The binding site on RecO, a bacterial DNA repair protein, poses a problem of mixed chemistry. It is rich in lysines and includes several acidic residues, with a few nonpolar side chains among them. A binder has to cover the nonpolar surface while leaving charged groups either paired or exposed to water.

Target sequence: MIKTEAIILKSADSNEVDRLLTIYSEKMGKINIFAKGVKKPESKLRYSIEPISWVQMILVEGKNSLILKDTVIKDQLLNIKKDLGKIKIAKKITDLIDEAIAGQEKDDDVWRLILMTLKALNEDKISFKSAVVDFQNNLIKILGYDPEAVRELKDIY

Starting minibinder, 66 residues: MRVEISRDDDGDFILRAIDDDGRVILRARPDEDGLDLTPEVEISEEEESRYYLQLLWALDNAREAR

Computed backbone of the complex, before any changes:
């Protein structure tokens, strides 16, 4: 049983009642986890697994994957989700994380950067015009990427 | 509400948000910033943001599935 904070990056259907979540875990980095039965109307988890949410998770080891057992919402970042401009910025940020980070290793600097950026966006404490570029530059600096490779990531945007 | 995703004649995604009564609320097409929305009925800015987010997530889901 693993307890970790996480930011949910994206979600995909696995079947009619289940979802596969891509998260950035404070303890484990970017990982995929399996959320069983969460699409059922009676599931208490269905509201806590939205992308662009800060949650605490309890995970268990399944046969082929980590399985979501429970969540506690830390912040759903609702001010982002009510503002189209913020949604677009947050989506670019979560896509950047998903594309730039392949490993399943803990990185406290990456974790802090992600969380601080999304909270600042949610609270109107970041420049919308530079938010994505600043995040990308900071992420690249933390990850140690070659400046030439940075130009390729920027072209995605 | 539910989301329908289809492809146009050129193979590009078209998305529709449909309310509980079966009415199309808005249509969307992917663009360079995410989605370009075309409301079919009058909706608030908050409703538009909520639908936009749900359509974005549906697009990501469709791109992951084959």

All structures and outcomes here are computed predictions, scored at the interface, and none is measured. The starting design meets RecO mainly through one helix and serves as the first running best. Each candidate makes one or more replacements in the running best and is compared with it.

## Candidate 1: position 56

Replacing leucine 56 with glutamine is predicted to be deleterious. Leu56 lies against target Lys91, whereas the glutamine variant cannot be placed on RecO with confidence. A lysine carries its charge at the end of a hydrocarbon stem, which probably suits leucine better than a polar amide.

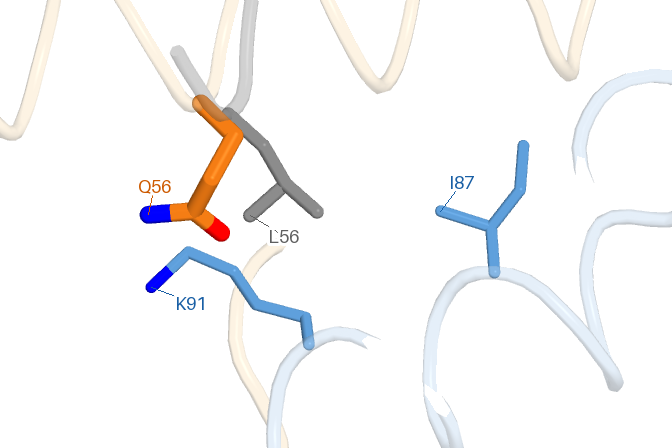
Leucine 56 to glutamine, with the old side chain in gray, the new one in orange, and target Ile87 and Lys91 in blue. Only one of the repeated predictions is pictured each time, with dashes for its possible hydrogen bonds; the description keeps to bonds found in a majority of the models.

## Candidate 2: position 57

Tryptophan 57 to arginine ranks lower. The indole ring rests on target Glu50 and Pro51, and no reliable complex emerges with arginine. Although arginine could in principle pair with the glutamate, that possibility apparently does not compensate for losing the ring.

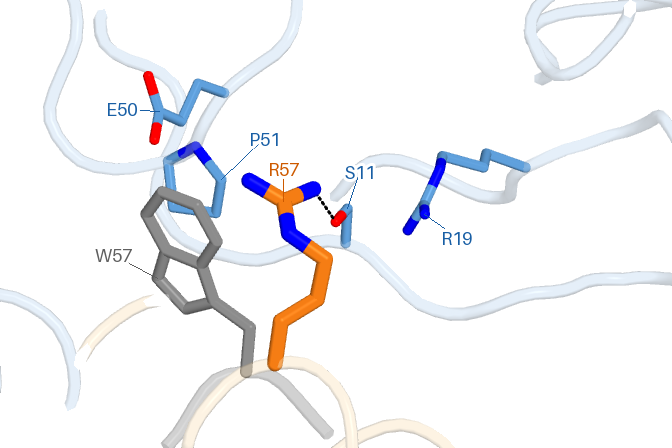
Tryptophan 57 to arginine, near target Ser11, Arg19, Glu50 and Pro51.

## Candidate 3: positions 46, 49 and 53

Glutamate 46 to lysine, serine 49 to arginine and leucine 53 to isoleucine together weaken predicted binding. In the running best, Glu46 touches target Lys82, Ser49 hydrogen-bonds to the backbone of target Lys82 and Leu84, and Leu53 meets target Lys81 and Ile87. The candidate's placement is uncertain. New positive charges beside lysines are a plausible cause, but the effects cannot be separated.

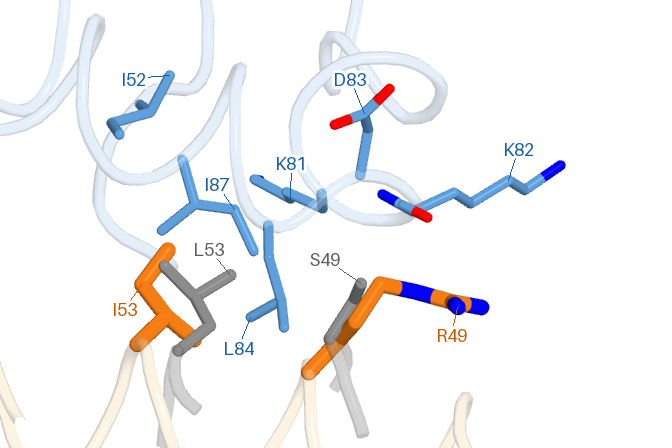
Serine 49 to arginine and leucine 53 to isoleucine, beside target Lys81, Lys82, Leu84 and Ile87.

## Candidate 4: position 48

Glutamate 48 to leucine is superior by the score and enters the running best. Neither side chain touches RecO consistently, although binder Glu64 gains packing against target Lys10. The contacts offer no direct explanation, but leucine's strong preference for helices may contribute.

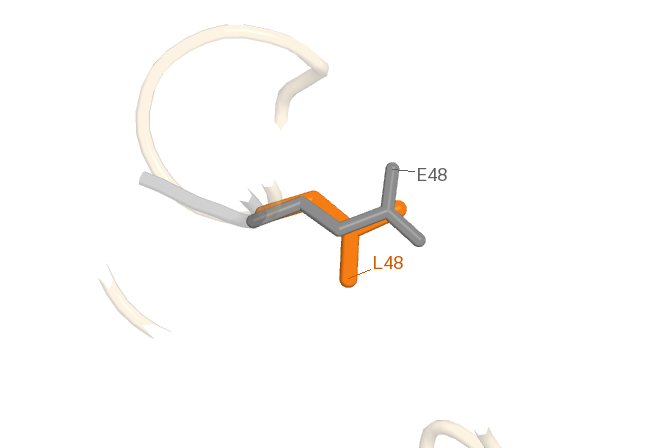
Glutamate 48 to leucine, with no target residue close enough to be drawn.

## Candidate 5: position 57

With tryptophan 57 changed to glutamine, predicted binding is weaker. The ring that covers target Glu50 and Pro51 is gone, and the binder has no dependable docking position. In this sequence context, a smaller, polar side chain seems unable to stand in for it.

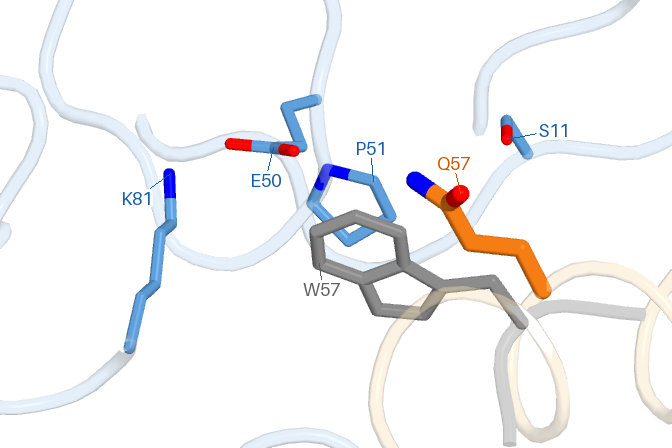
Tryptophan 57 to glutamine, with target Ser11, Glu50, Pro51 and Lys81.

## Candidate 6: position 53

Leucine 53 to glutamine ranks far lower. Leu53 sits against target Lys81 and Ile87, and its replacement leaves the binding geometry unresolved. This suggests an important hydrophobic contact, where an amide would give up water without finding good hydrogen-bond partners.

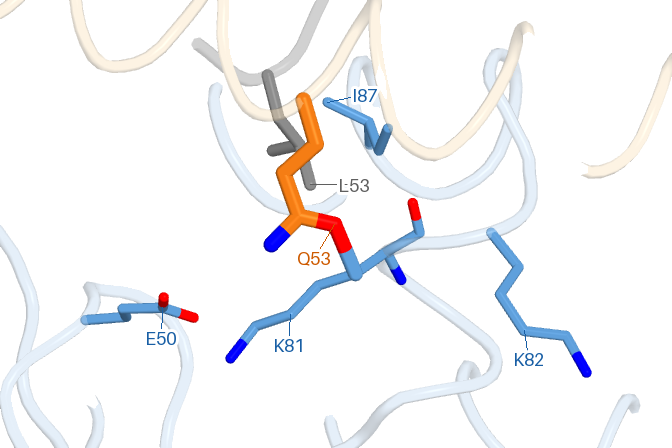
Leucine 53 to glutamine, among target Glu50, Lys81, Lys82 and Ile87.

## Candidate 7: position 61

Asparagine 61 to serine is predicted to be neutral and is not adopted. Serine keeps the contact with target Ala12 and the hydrogen bond to the backbone of target Asp13, but loses asparagine's other contacts with that aspartate. Binder Glu64 also stops packing against target Lys10. The lost interactions appear to contribute little.

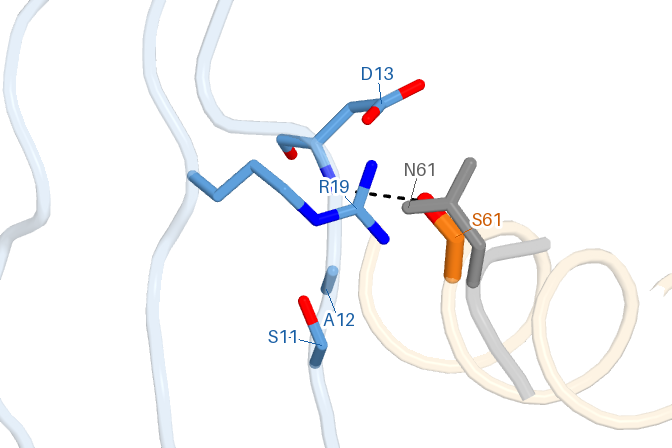
Asparagine 61 to serine, beside target Ser11, Ala12, Asp13 and Arg19.

## Candidate 8: position 56

Changing leucine 56 to phenylalanine makes predicted binding much weaker. Leucine contacts target Lys91, while phenylalanine yields no trustworthy arrangement of the two chains. Since glutamine also ranks lower, the position probably requires leucine's size and shape as well as its nonpolar character.

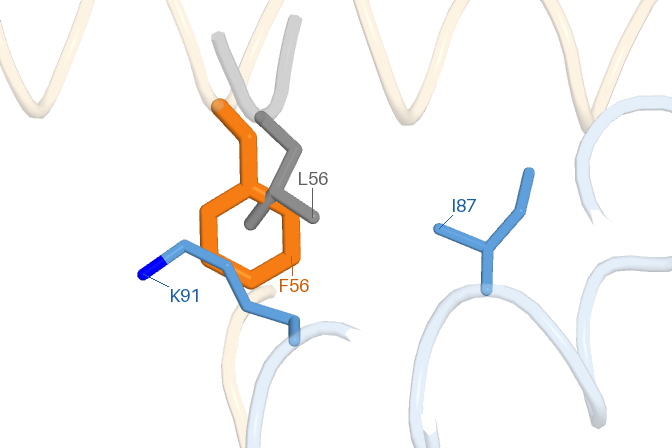
Leucine 56 to phenylalanine, next to target Ile87 and Lys91.

## Candidate 9: position 57

Tryptophan 57 to valine is far inferior by the score. The complex is no longer predicted with confidence. Valine is probably too short to cover target Glu50 and Pro51 as the indole does, and its branching near the backbone is unfavorable in a helix.

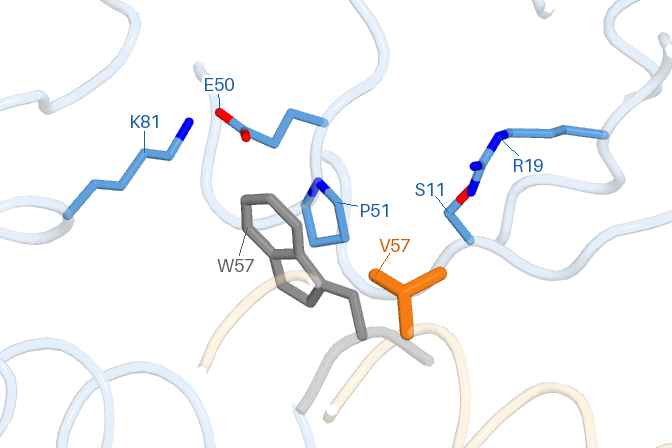
Tryptophan 57 to valine, with target Arg19, Glu50, Pro51 and Lys81.

## Candidate 10: positions 45, 57 and 61

The combination of glutamate 45 to asparagine, tryptophan 57 to glutamine and asparagine 61 to serine ranks higher, and all three join Leu48 in the running best. Where Glu45 has no stable contact, Asn45 hydrogen-bonds to the backbone of target Leu84. Gln57 gives up target Glu50 but stays on Pro51 and hydrogen-bonds to target Arg19. Ser61 retains the bond to the backbone of target Asp13.

Contacts also shift elsewhere. Binder Leu37 gains packing on target Leu84, Ser49 trades a backbone hydrogen bond with target Leu84 for one with Lys81, and binder Asp60 loses its salt bridge to target Lys91. Alone, Gln57 is deleterious and Ser61 neutral, so the gain may come from Asn45 or from the replacements acting together.

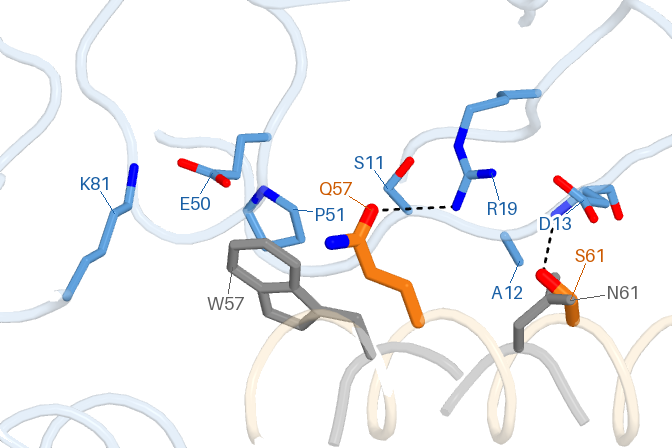
Asparagine 61 to serine and tryptophan 57 to glutamine, near target Ala12, Asp13, Arg19 and Pro51.

## Candidate 11: position 64

Shortening glutamate 64 to aspartate is predicted to be deleterious. Glu64 only grazes target Ala12, Asp13 and Leu20, whereas Asp64 forms a salt bridge with target Lys10, so the contacts do not explain the decline. An exposed ion pair may be worth too little to offset aspartate's lower helix propensity.

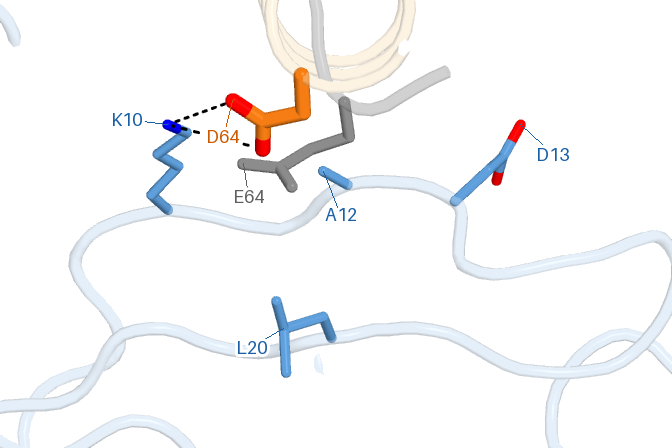
Glutamate 64 to aspartate, with target Lys10, Ala12, Asp13 and Leu20.

## Candidate 12: position 49

Serine 49 to alanine strengthens predicted binding and is carried forward. At this stage Ser49 hydrogen-bonds to the backbone of target Lys81 and Asp83 and touches target Lys82, Asp83 and Leu84. Alanine keeps only the packing against target Lys82 and Asp83. It may gain by stabilizing the helix and fitting closely without the cost of stripping water from a hydroxyl group.

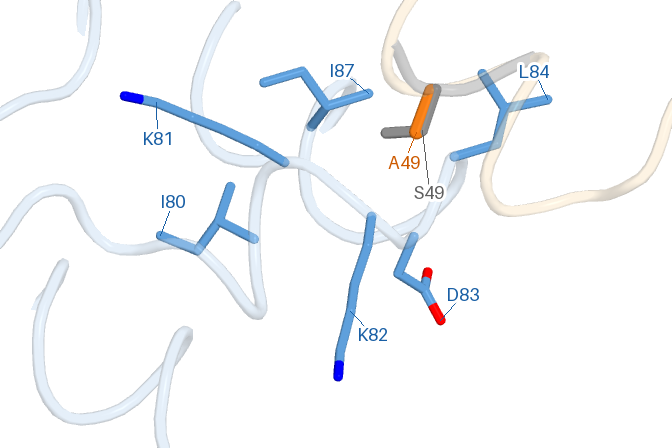
Serine 49 to alanine, against target Lys81, Lys82, Asp83 and Leu84.

## Candidate 13: positions 35, 46 and 64

A candidate combining leucine 35 to isoleucine, glutamate 46 to arginine and glutamate 64 to aspartate ranks far lower. The contacts change little: binder residue 35 still skims target Lys88, residue 46 still meets target Lys82, and residue 64 loosens its contact with target Ala12. Repulsion between Arg46 and the target's lysines may add to the penalty already seen for Asp64.

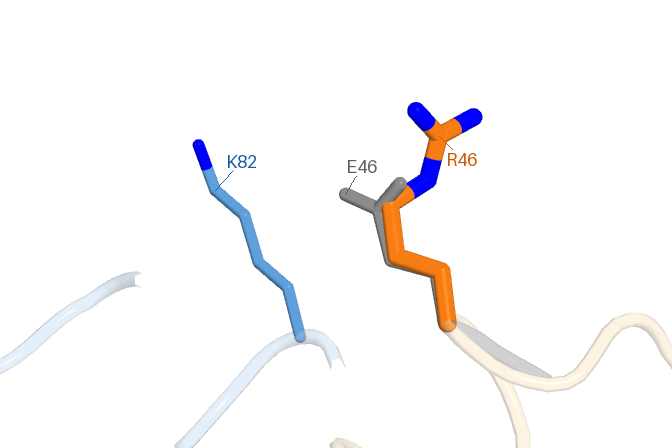
Glutamate 46 to arginine, beside target Lys82.

## Candidate 14: position 36

Aspartate 36 to glutamate leaves predicted binding about the same, and the running best stands. Neither residue at this strand position makes lasting contact with RecO, and both carry the same charge, which is consistent with a neutral result.

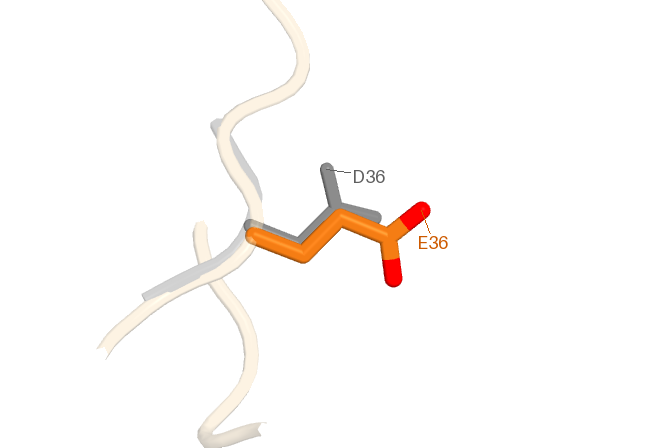
Aspartate 36 to glutamate, with no target residue near enough to show.

## Candidate 15: positions 52, 57 and 60

Tyrosine 52 to glutamate, glutamine 57 to tyrosine and aspartate 60 to lysine are jointly predicted to be strongly deleterious. No convincing binding mode remains. The replacements remove the ring that spans target Leu84, Ile87 and Lys88, remove the amide bonded to target Arg19, and put a positive charge where Asp60 meets target Lys10. Any of these could contribute.

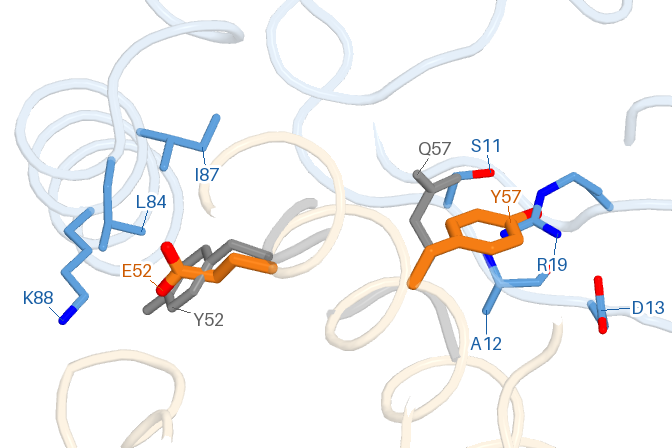
Glutamine 57 to tyrosine and tyrosine 52 to glutamate, overlaid on the earlier design's pose, with target Arg19, Leu84, Ile87 and Lys88.

## Candidate 16: positions 32, 48 and 49

With glutamate 32 to tryptophan, leucine 48 to tyrosine and alanine 49 to valine, predicted binding is much weaker. In the running best, Glu32 brushes target Ile156, Leu48 now rests on target Leu84, and Ala49 fits against target Lys82 and Asp83. The candidate cannot be positioned reliably. Every new side chain is larger, so crowding is plausible, though it cannot be traced to one position.

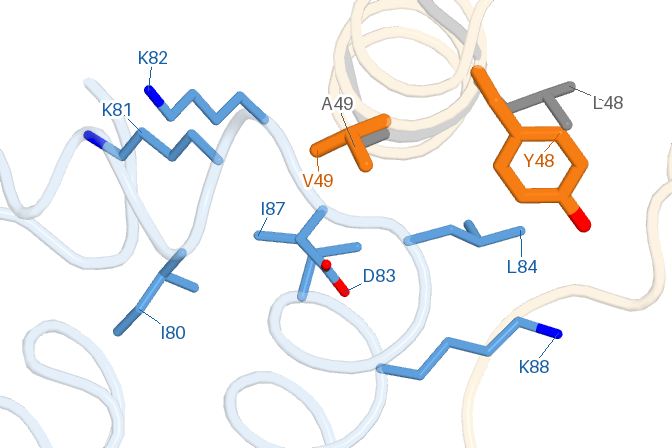
Alanine 49 to valine and leucine 48 to tyrosine, laid onto the earlier design's pose, near target Lys82, Asp83 and Leu84.

## Candidate 17: positions 50, 57 and 61

Arginine 50 to glutamate, glutamine 57 to isoleucine and serine 61 to glutamate give a candidate that is far inferior by the score. Binder residue 50 loses its salt bridge to target Glu50, Ile57 touches target Pro51 but cannot hydrogen-bond to target Arg19, and Glu61 brings a like charge close to target Asp13.

Binder Asn45 and Leu48 also lose contact with target Leu84, as does Leu53 with target Pro51. New interactions, including salt bridges from Asp60 to target Lys91 and from Glu64 to target Lys10, apparently fail to offset the combined cost.

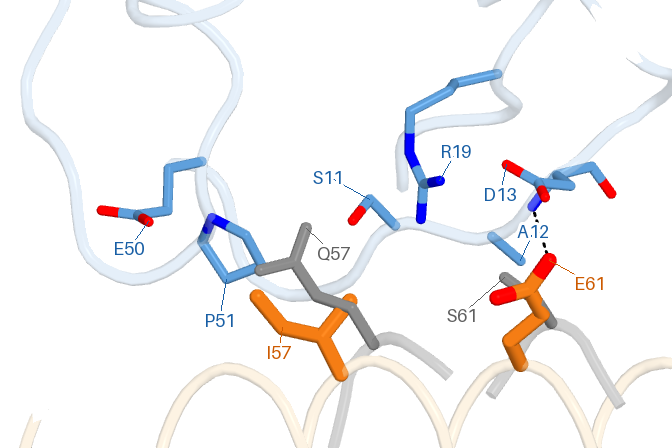
Serine 61 to glutamate and glutamine 57 to isoleucine, with target Ala12, Asp13, Arg19 and Pro51.

## Candidate 18: positions 53, 56 and 61

Together, leucine 53 to serine, leucine 56 to alanine and serine 61 to alanine rank far lower. In the running best, Leu53 contacts target Glu50, Pro51, Lys81 and Ile87, Leu56 covers target Lys91, and Ser61 meets target Ala12 and Asp13. With the smaller side chains, the binder's orientation is uncertain. Lost hydrophobic packing is a likely cause, in line with the single replacements at 53 and 56.

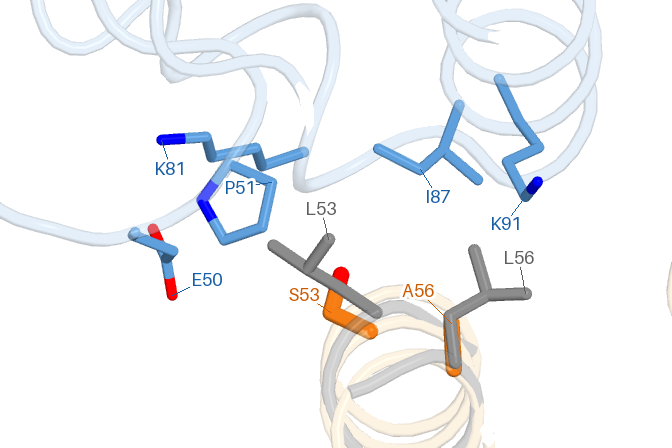
Leucine 53 to serine and leucine 56 to alanine, superimposed on the earlier design's pose, with target Pro51, Lys81, Ile87 and Lys91.

## Candidate 19: position 50

Arginine 50 to tyrosine ranks about level with the running best and is not retained. Arginine pairs with target Glu50 and lies against target Lys81, while tyrosine makes only glancing contact with that lysine. The salt bridge thus seems dispensable, and its loss alone is unlikely to explain candidate 17.

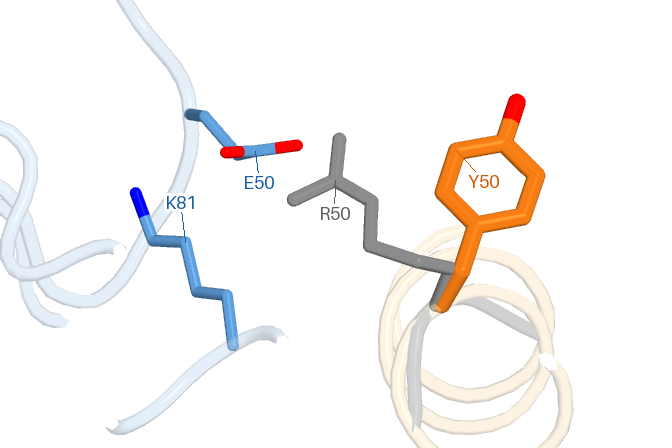
Arginine 50 to tyrosine, near target Glu50 and Lys81.

## The best design and the preferences of the site

Candidate 12 is the best overall, ranking far higher than the start and having a confidently predicted interface. It carries glutamate 45 to asparagine, glutamate 48 to leucine, serine 49 to alanine, tryptophan 57 to glutamine and asparagine 61 to serine.

Final sequence: MRVEISRDDDGDFILRAIDDDGRVILRARPDEDGLDLTPEVEISNEELARYYLQLLQALDSAREAR

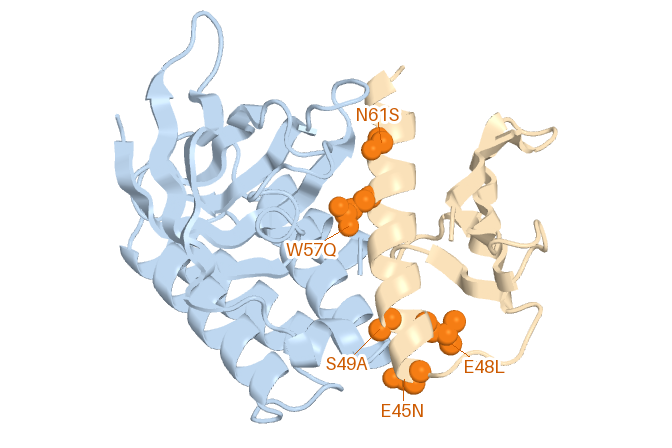
The whole final complex, with the target in pale blue, the binder in pale orange and the side chains that differ from the start as orange spheres.

The predictions favor a helix with a nonpolar center that covers target Pro51, Leu84, Ile87 and the neighboring lysine stems. The clearest evidence is for leucine at binder positions 53 and 56. Tyr52 and Leu48 extend this surface, although Tyr52 is never tested alone, and a small alanine suits the close approach at 49.

Around this center, the predictions favor uncharged hydrogen-bonding residues, supported as a set: Asn45 for the backbone of target Leu84, Gln57 for target Arg19 and Ser61 for the backbone of target Asp13. Without the accompanying replacements, tryptophan is preferred at 57.

The predictions disfavor polar replacements at 53 and 56, phenylalanine at 56, arginine or valine at 57 and aspartate at 64. Combined replacements also argue, less firmly, against positive charge at 46 or 60, bulk at 49 and negative charge at 61. Despite the many charges on this site, well-fitted packing appears to serve predicted binding better than additional salt bridges.